The target was an AraC family transcriptional regulator from Streptomyces, or possibly one domain of it. Its binding site combined several strands with neighbouring loops, and the binder was an antibody Fv.

Target sequence: MSTLPLTDLSVPLRALRLIGSEFAYLPAPSVSVTPVYPDRLELLFHGDGFAAFEVWREVLKLPAEGVVHRVQSSGSIGVLIVHGAFAGAEIRLVGFAPVLYPEPVGLGAGAPA

Starting Fv: VH: QVQLVQSGAEVKKPGASVKVSCKAFGYTFTNSYIHWVRQAPGQGLEWVGWIDPGDGDTRYAQKFQGRVTMTRDTSISTAYMELSRLRSDDTAVYYCARRRLKKGRLFDSWGQGTMVTVSS VL: DIQMTQSPSSVSASVGDRVTIACQASQYIDNRLNWYQQRPGKAPQLLIYKASTLQSGVPSRFSGSGSGTDFTLTINSLQPEDFATYYCQQVFEAPYTFGGGTKLEIK

Backbone model:
Amino acid sequence: MSTLPLTDLSVPLRALRLIGSEFAYLPAPSVSVTPVYPDRLELLFHGDGFAAFEVWREVLKLPAEGVVHRVQSSGSIGVLIVHGAFAGAEIRLVGFAPVLYPEPVGLGAGAPA
Amino acid sequence: QVQLVQSGAEVKKPGASVKVSCKAFGYTFTNSYIHWVRQAPGQGLEWVGWIDPGDGDTRYAQKFQGRVTMTRDTSISTAYMELSRLRSDDTAVYYCARRRLKKGRLFDSWGQGTMVTVSS
Amino acid sequence: DIQMTQSPSSVSASVGDRVTIACQASQYIDNRLNWYQQRPGKAPQLLIYKASTLQSGVPSRFSGSGSGTDFTLTINSLQPEDFATYYCQQVFEAPYTFGGGTKLEIK
């Protein structure tokens, strides 16, 4: 496999520019464009919740029923992933946030189990 | 030398599930998407979804969301598509097809197809 | 979803004829269009990608053209092995939808 020319990344790069022009009010993501996935625009959000992920998902019209929820192997970070499209690019939207456990600690009685 | 070999024909009752396999030969399995496409008898082609065998990521056409599950086993270079709550209009030949990550958006290798018949 | 309209649904032609098959997208898809050939009982085979690029091993009598919403597949000087069903597919945005097919029959 020879290296890809920069022009092979033009679709996700143009999609990002269009989003930045049309939706300048959105929270800023971490952005990944890579020759490993040359059709993909990946948008990542790290925070104390999933608010930025949800705002971006709604604006880009990515369906809620396609959202996958995972927990990282540590058990402390939740991950939301959804796929979509914008301006011909394959969108991957990813949110990371701490997992909060309101029940097991809230009982407080010396976690017997 | 690229080849995709699918599991054999299935006959199912409405309400059942079916799981079709697609074994890849002749390339690095994790370097390409596997797409699934179906074709009802005498009808055209319909895209079902894809799986990325590298990390197990999937995307499904809205019509199949909630009824289709795509998985893979990288140790045997095999992708799977499971369709649940089968209806008579799910009767079709189901194909797997390779889309290389770095070649663009073309399906350059197809499995031989798996006929799934749903009849009461 | 992007709808792909293919015409005609069938065509009868003789060996040596020139045949043109049309495909129209319901919205702009740039050049992200593939053409496939399917013989009876067989899986589809890729002929053309990016509207006009021939896949390796495809005879030069096949050609594709178009961009935006209107696309054509042309077969010059039909051969006996060309009698099959032809499908277009947009690959601009998932779901990657197909045209309804064009059955090419021998006259």

Structures and outcomes alike were computed, not measured, with binding judged by how a structure prediction model scored each interface. Heavy and light chain residues are prefixed H: and L:, target residues have no prefix, and numbering is sequential along each chain. Each mutant was made from, and compared with, the best design so far, called the parent.

At the start, H:Trp50, H:Asp57 and H:Arg59 gathered around His83, while H:Asp52 and H:Leu101 met Tyr37. H:Arg99, H:Arg105 and L:Tyr96 faced the acidic pair Asp39 and Glu90.

The first mutant combined H:lysine 102 to arginine with L:phenylalanine 92 to tyrosine, and its predicted affinity was higher. The lysine had only grazed the target. The arginine packed against Met1, Leu4, Val36 and Pro38 and hydrogen bonded to the backbone of Ser2 and Pro35, as suits a flat guanidinium group rich in donors. L:Tyr92 kept the contact with Gly88 but not Ala87, and H:Arg59 lost its hydrogen bond to the Gly84 backbone. The contacts pointed to the arginine, although neither mutation was tested alone. Both were carried forward.

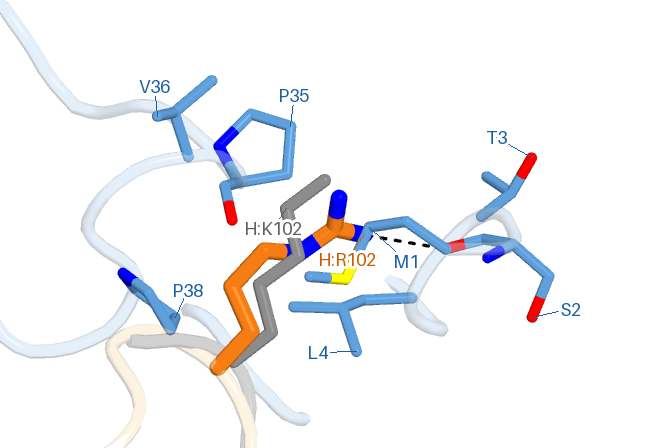
H:lysine 102 to arginine, with the old side chain gray, the new one orange, and target residues including Ser2, Leu4 and Pro35 blue. The close-ups each come from a single predicted structure, whose polar contacts are dashed; only those that persist from model to model count as bonds in the text.

Changing L:arginine 32 to lysine and L:glutamate 93 to tyrosine was predicted to diminish binding greatly. L:Lys32 gave up the arginine's faint contacts with Val11 and Asp39, L:Tyr93 lay against Ala85 as the glutamate had, and H:Tyr33 gained packing with Tyr37. These small shifts did not explain so large a loss.

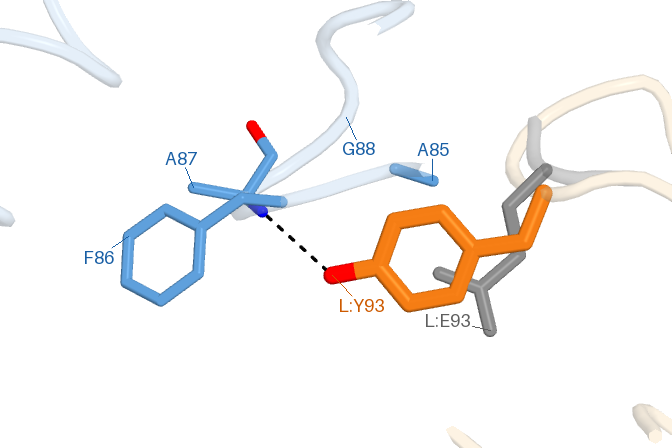
L:glutamate 93 to tyrosine, beside Ala85 through Gly88.

The single mutation H:arginine 102 to asparagine made the Fv far less likely to bind, by the model, which could no longer place it reliably. Asparagine can donate hydrogen bonds, but it was probably too short to bridge the target's N-terminus and the Pro35 loop as arginine had.

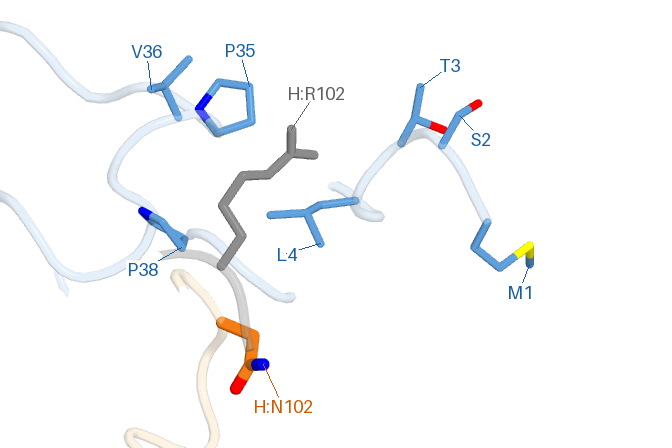
H:arginine 102 to asparagine, near Ser2, Leu4 and Pro35.

Mutating H:leucine 101 to histidine was predicted to be beneficial. Both side chains rested against Tyr37, and H:Tyr33 now packed there too. A flat imidazole may have fitted the aromatic ring better than a branched leucine, or left more room for H:Tyr33. This mutant became the parent.

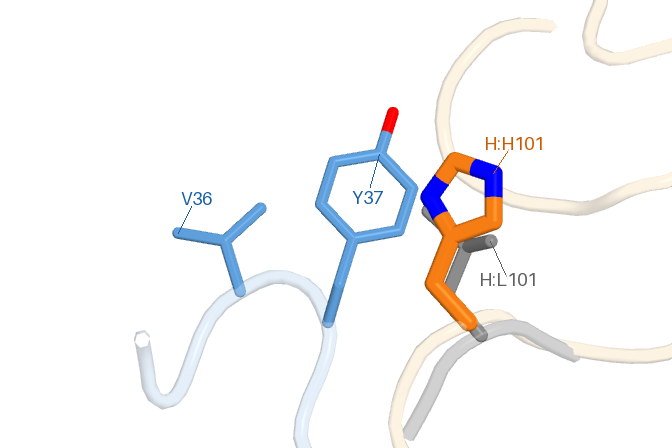
H:leucine 101 to histidine, with Val36 and Tyr37.

With H:glycine 104 to tyrosine and H:arginine 105 to lysine, predicted affinity was much lower. In the parent, the glycine skimmed Asp39, while the arginine formed a salt bridge with it and a hydrogen bond to the Gly88 backbone. The mutant's placement was uncertain. Lysine may have failed to serve both partners despite keeping the charge, or the tyrosine may have crowded the loop.

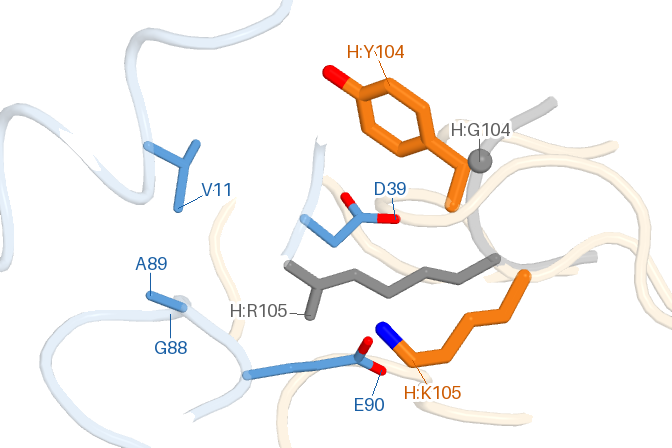
H:arginine 105 to lysine and H:glycine 104 to tyrosine, laid onto the parent's pose near Asp39, Gly88 and Glu90.

A triple mutant, H:tyrosine 33 to phenylalanine, H:threonine 58 to isoleucine and H:arginine 102 to threonine, was predicted to be neutral and was not kept. H:Phe33 still met Tyr37 but, lacking the hydroxyl, lost the hydrogen bond to Arg40. H:Thr102 packed against Val36 and Pro38 without the arginine's backbone bonds, H:Ile58 reached Val68, and H:Arg59 left Gly84. New nonpolar contacts may have offset the losses, and in this combination the arginine was replaceable.

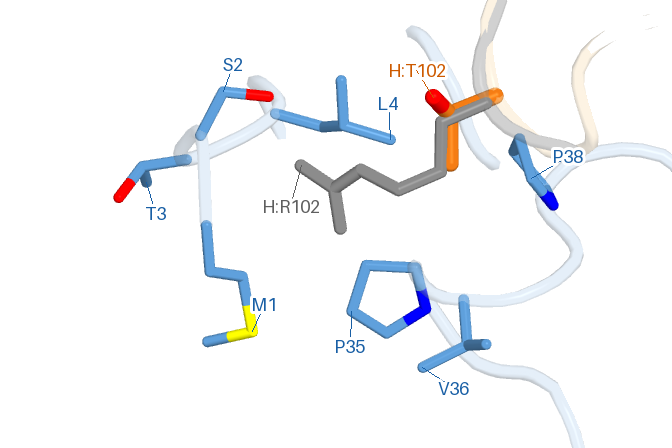
H:arginine 102 to threonine, near Leu4, Val36 and Pro38.

The pairing of H:tryptophan 50 to serine with H:arginine 102 to aspartate was far inferior by the score. No dependable complex emerged. Serine offers little to replace an indole lying against His83, and an aspartate side chain cannot donate hydrogen bonds to the backbone carbonyls of Ser2 and Pro35, so either mutation could have been responsible.

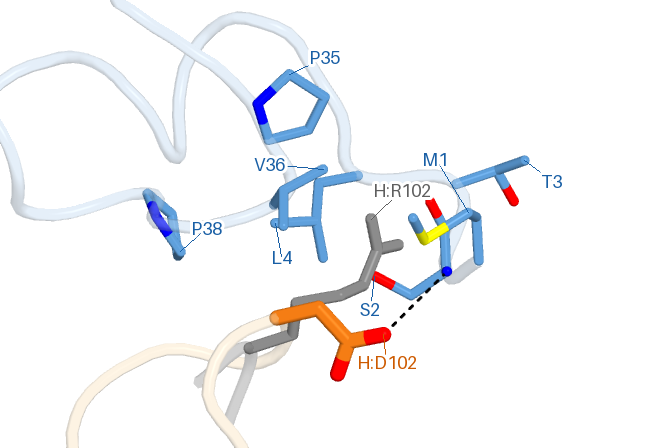
H:arginine 102 to aspartate, with Ser2, Pro35 and Val36.

Converting H:tyrosine 33 to arginine and H:arginine 105 to glycine was predicted to be strongly deleterious. The model did not settle on a binding mode. The first mutation put a positive charge where tyrosine had contacted Tyr37 and Arg40, perhaps repelling the latter. The second removed the side chain that had paired with Asp39.

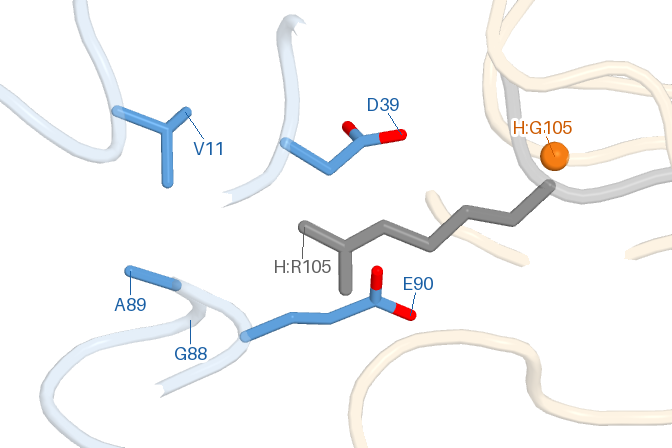
H:arginine 105 to glycine, superimposed on the parent's pose beside Asp39 and Gly88.

Predicted affinity fell sharply with H:tryptophan 50 to glutamine and L:glutamate 93 to methionine. The original residues had packed against His83 and Ala85, respectively, and the new contacts could not be assigned with confidence. Both replacements of H:Trp50 had now accompanied large losses, suggesting that His83 favored a broad aromatic partner, though each came with another mutation.

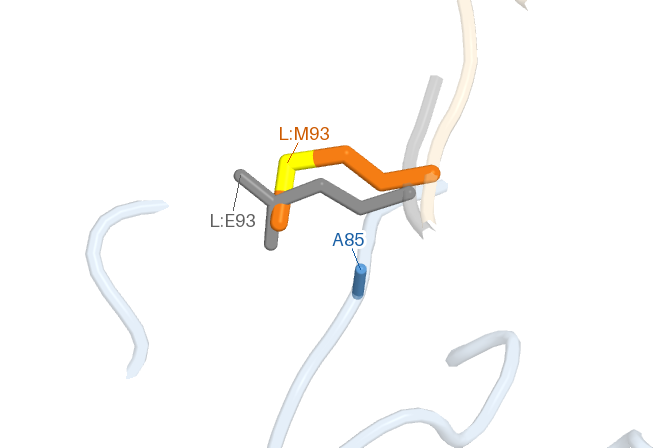
L:glutamate 93 to methionine, next to Ala85.

Reverting H:arginine 102 to lysine while changing H:leucine 106 to arginine was predicted to diminish binding. As in the starting design, the lysine merely brushed the N-terminus and the Pro35 loop, without backbone hydrogen bonds. Neither H:Leu106 nor H:Arg106 made lasting contact with the target, so the reversion was the likelier cause, although an indirect effect on the loop remained possible.

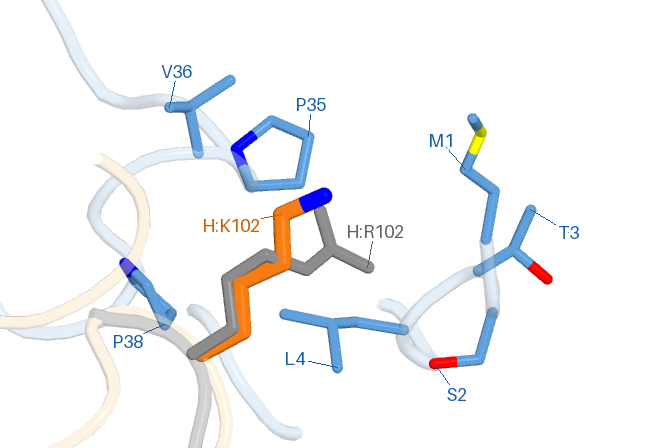
H:arginine 102 to lysine, near Ser2, Leu4, Pro35 and Val36.

The mutant carrying H:threonine 58 to alanine, H:arginine 99 to serine and H:arginine 102 to histidine was much less likely to bind, by the model. Serine lost the salt bridges to Asp39 and Glu90, histidine made only a main-chain hydrogen bond with Val36, and alanine lost a marginal contact with His83. L:Tyr92 also lost a hydrogen bond to the Gly88 backbone. H:Arg59 picked up Glu90 and the Gly84 backbone, and H:Asp57 paired with Arg70, but these gains apparently could not replace the contacts of CDR-H3.

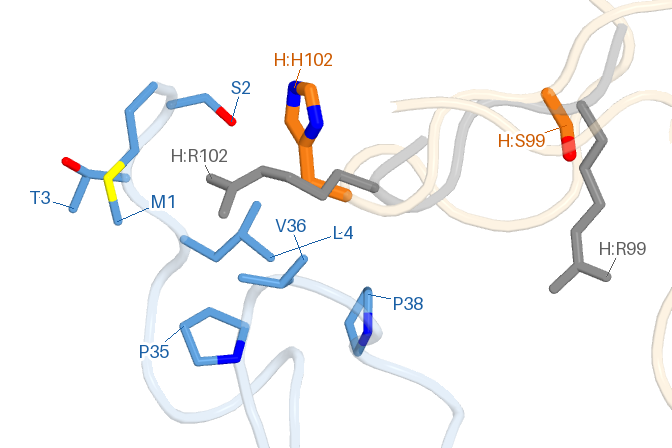
H:arginine 102 to histidine and H:arginine 99 to serine, with Ser2, Pro35 and Val36.

Together, H:arginine 59 to histidine and H:glycine 104 to lysine gave a far lower predicted affinity. The resulting pose was too uncertain to interpret. Histidine may have fallen short of His83 and Gly84, where the arginine had lain. A lysine near Asp39 might seem attractive, but both substitutions of H:Gly104 accompanied large losses, so the loop possibly depended on glycine's small size or flexibility.

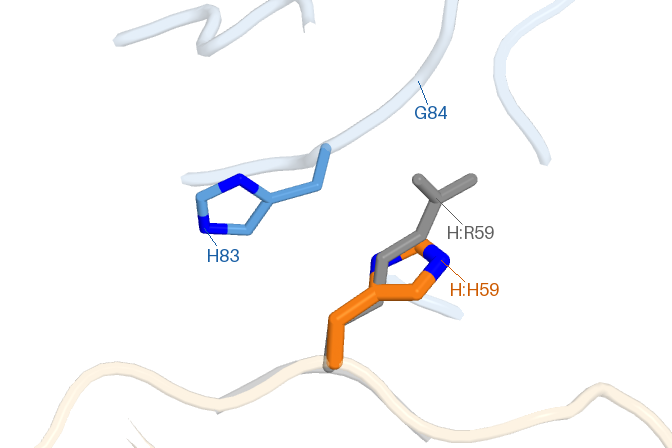
H:arginine 59 to histidine, overlaid on the parent's pose at His83 and Gly84.

Changing H:histidine 101 to lysine and H:arginine 102 to lysine was predicted to be highly deleterious. H:Lys101 still lay against Tyr37, though without a ring to offer it. H:Lys102 kept only the packing with Leu4 and lost the bonds to Ser2 and Pro35. Positive charge alone therefore seemed insufficient in this part of the loop.

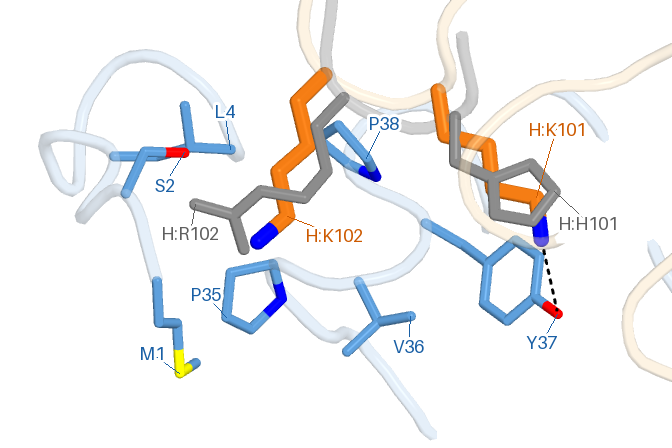
H:arginine 102 to lysine and H:histidine 101 to lysine, near Leu4, Pro35 and Tyr37.

The combination of H:glycine 54 to asparagine, H:threonine 58 to isoleucine and H:lysine 103 to glycine was predicted to boost binding. The asparagine hydrogen bonded to Tyr37 from a position that had made no stable contact. H:Ile58 lightly touched Val68 as well as His83, and H:Gly103, like the lysine, stayed clear of the target. Elsewhere, H:Arg102 gained packing with Pro38 and H:Arg59 lost it with Gly84. The new hydrogen bond was a plausible contributor, but the effects were not separated. All three mutations passed into the new parent.

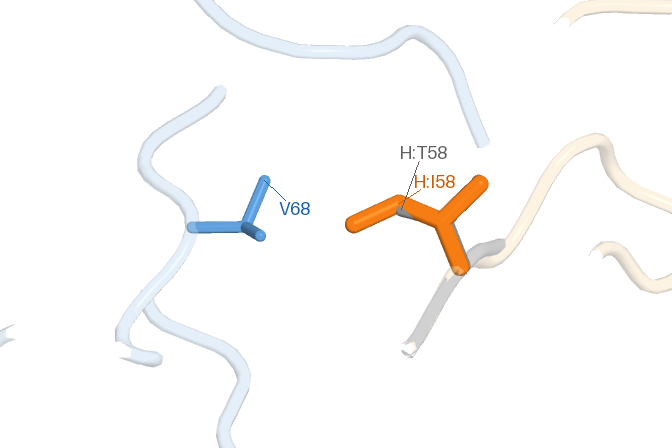
H:threonine 58 to isoleucine, beside Val68.

A mutant with H:aspartate 52 to lysine, H:histidine 101 to tyrosine and L:glutamate 93 to tryptophan was greatly inferior by the score. It had no trustworthy pose. The lysine reversed the charge of a residue that had hydrogen bonded to Tyr37, while the larger rings may have crowded Tyr37 and Ala85. Any of these could have disrupted the fit.

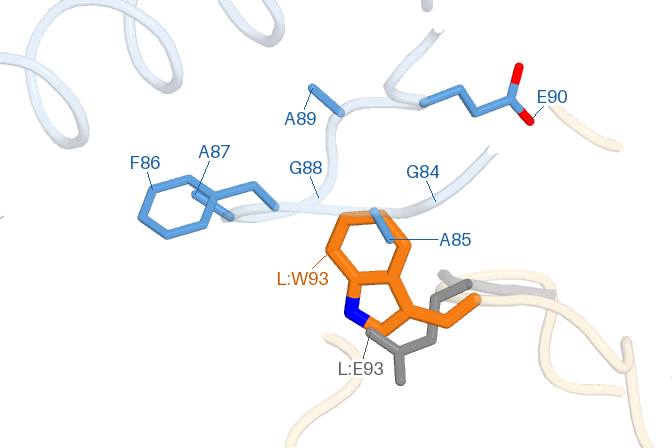
L:glutamate 93 to tryptophan, placed on the parent's pose alongside Gly84 through Glu90.

On its own, H:aspartate 57 to glycine lowered predicted affinity steeply. The carboxylate had hydrogen bonded to His83 and formed a salt bridge with Arg92, whereas glycine scarcely reached Val68 and His83. Contacts also disappeared between H:Arg59 and His83, H:Arg99 and Asp39, and L:Tyr92 and the Gly88 backbone. New salt bridges from H:Asp52 to Arg40 and H:Asp55 to Arg92 did not compensate, suggesting that H:Asp57 helped to position the wider interface.

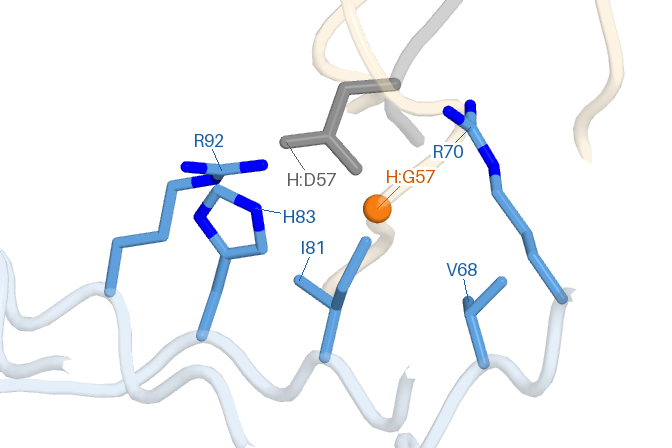
H:aspartate 57 to glycine, with Val68, Arg70, His83 and Arg92.

Combining H:aspartate 57 to glycine, H:arginine 102 to lysine and L:tyrosine 96 to phenylalanine left the Fv far less likely to bind, by the model. Its orientation on the target was unresolved. The glycine had already been damaging alone, so the further cost of losing the guanidinium, or the hydroxyl that bonded to Glu90, could not be judged.

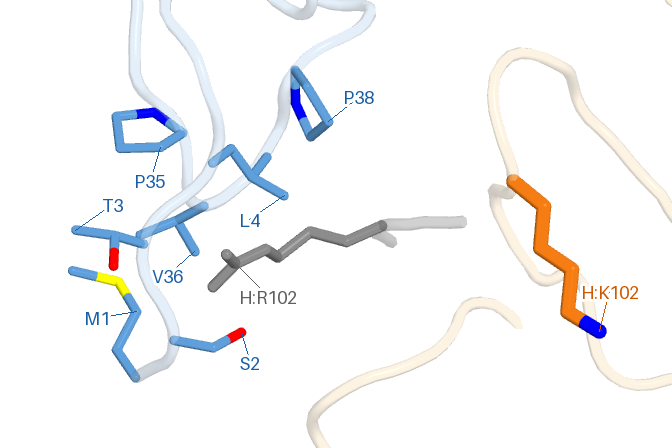
H:arginine 102 to lysine, laid onto the parent's pose near Ser2, Leu4 and Pro35.

The best design overall was the fourteenth mutant, which had a confidently modelled interface and a far higher predicted affinity than the starting Fv. It had acquired H:Asn54, H:Ile58, H:His101, H:Arg102, H:Gly103 and L:Tyr92.

Final Fv: VH: QVQLVQSGAEVKKPGASVKVSCKAFGYTFTNSYIHWVRQAPGQGLEWVGWIDPNDGDIRYAQKFQGRVTMTRDTSISTAYMELSRLRSDDTAVYYCARRRHRGGRLFDSWGQGTMVTVSS VL: DIQMTQSPSSVSASVGDRVTIACQASQYIDNRLNWYQQRPGKAPQLLIYKASTLQSGVPSRFSGSGSGTDFTLTINSLQPEDFATYYCQQVYEAPYTFGGGTKLEIK

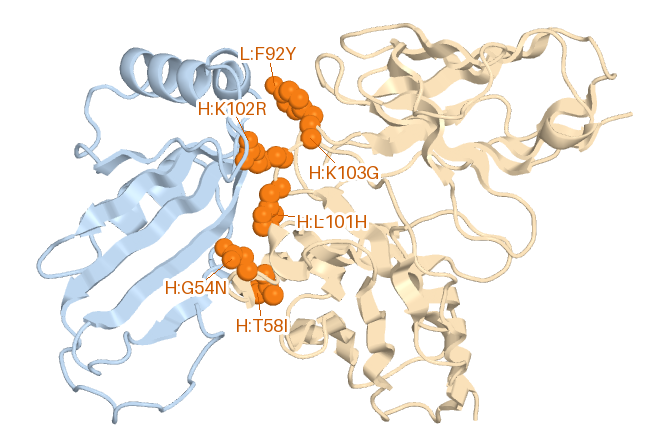
The whole final complex, with the target pale blue, the binder pale orange, and side chains that differ from the start as orange spheres.

The predictions favored a binder that matched each patch of this target with its own chemistry. On the strands, they favored the carboxylate of H:Asp57 for His83 and Arg92, probably supported by the broad ring of H:Trp50 and the long side chain of H:Arg59. Around Tyr37, they preferred H:His101 to leucine, alongside the aromatic H:Tyr33 and the hydrogen bonding of H:Asp52 and H:Asn54. Between the N-terminus and the Pro35 loop, H:Arg102 supplied both reach and hydrogen bond donors. Asp39 and Glu90 were served by H:Arg99, H:Arg105 and the hydroxyl of L:Tyr96, and Gly88 by L:Tyr92, although these positions were varied only in combination.

The predictions most clearly disfavored removing the side chain of H:Asp57 or shortening H:Arg102 to asparagine. With less certainty, they argued against treating lysine as equivalent to an interface arginine, shrinking H:Trp50, H:Arg99 or H:Arg105, adding a side chain at H:Gly104, or replacing L:Glu93 with a large hydrophobic residue.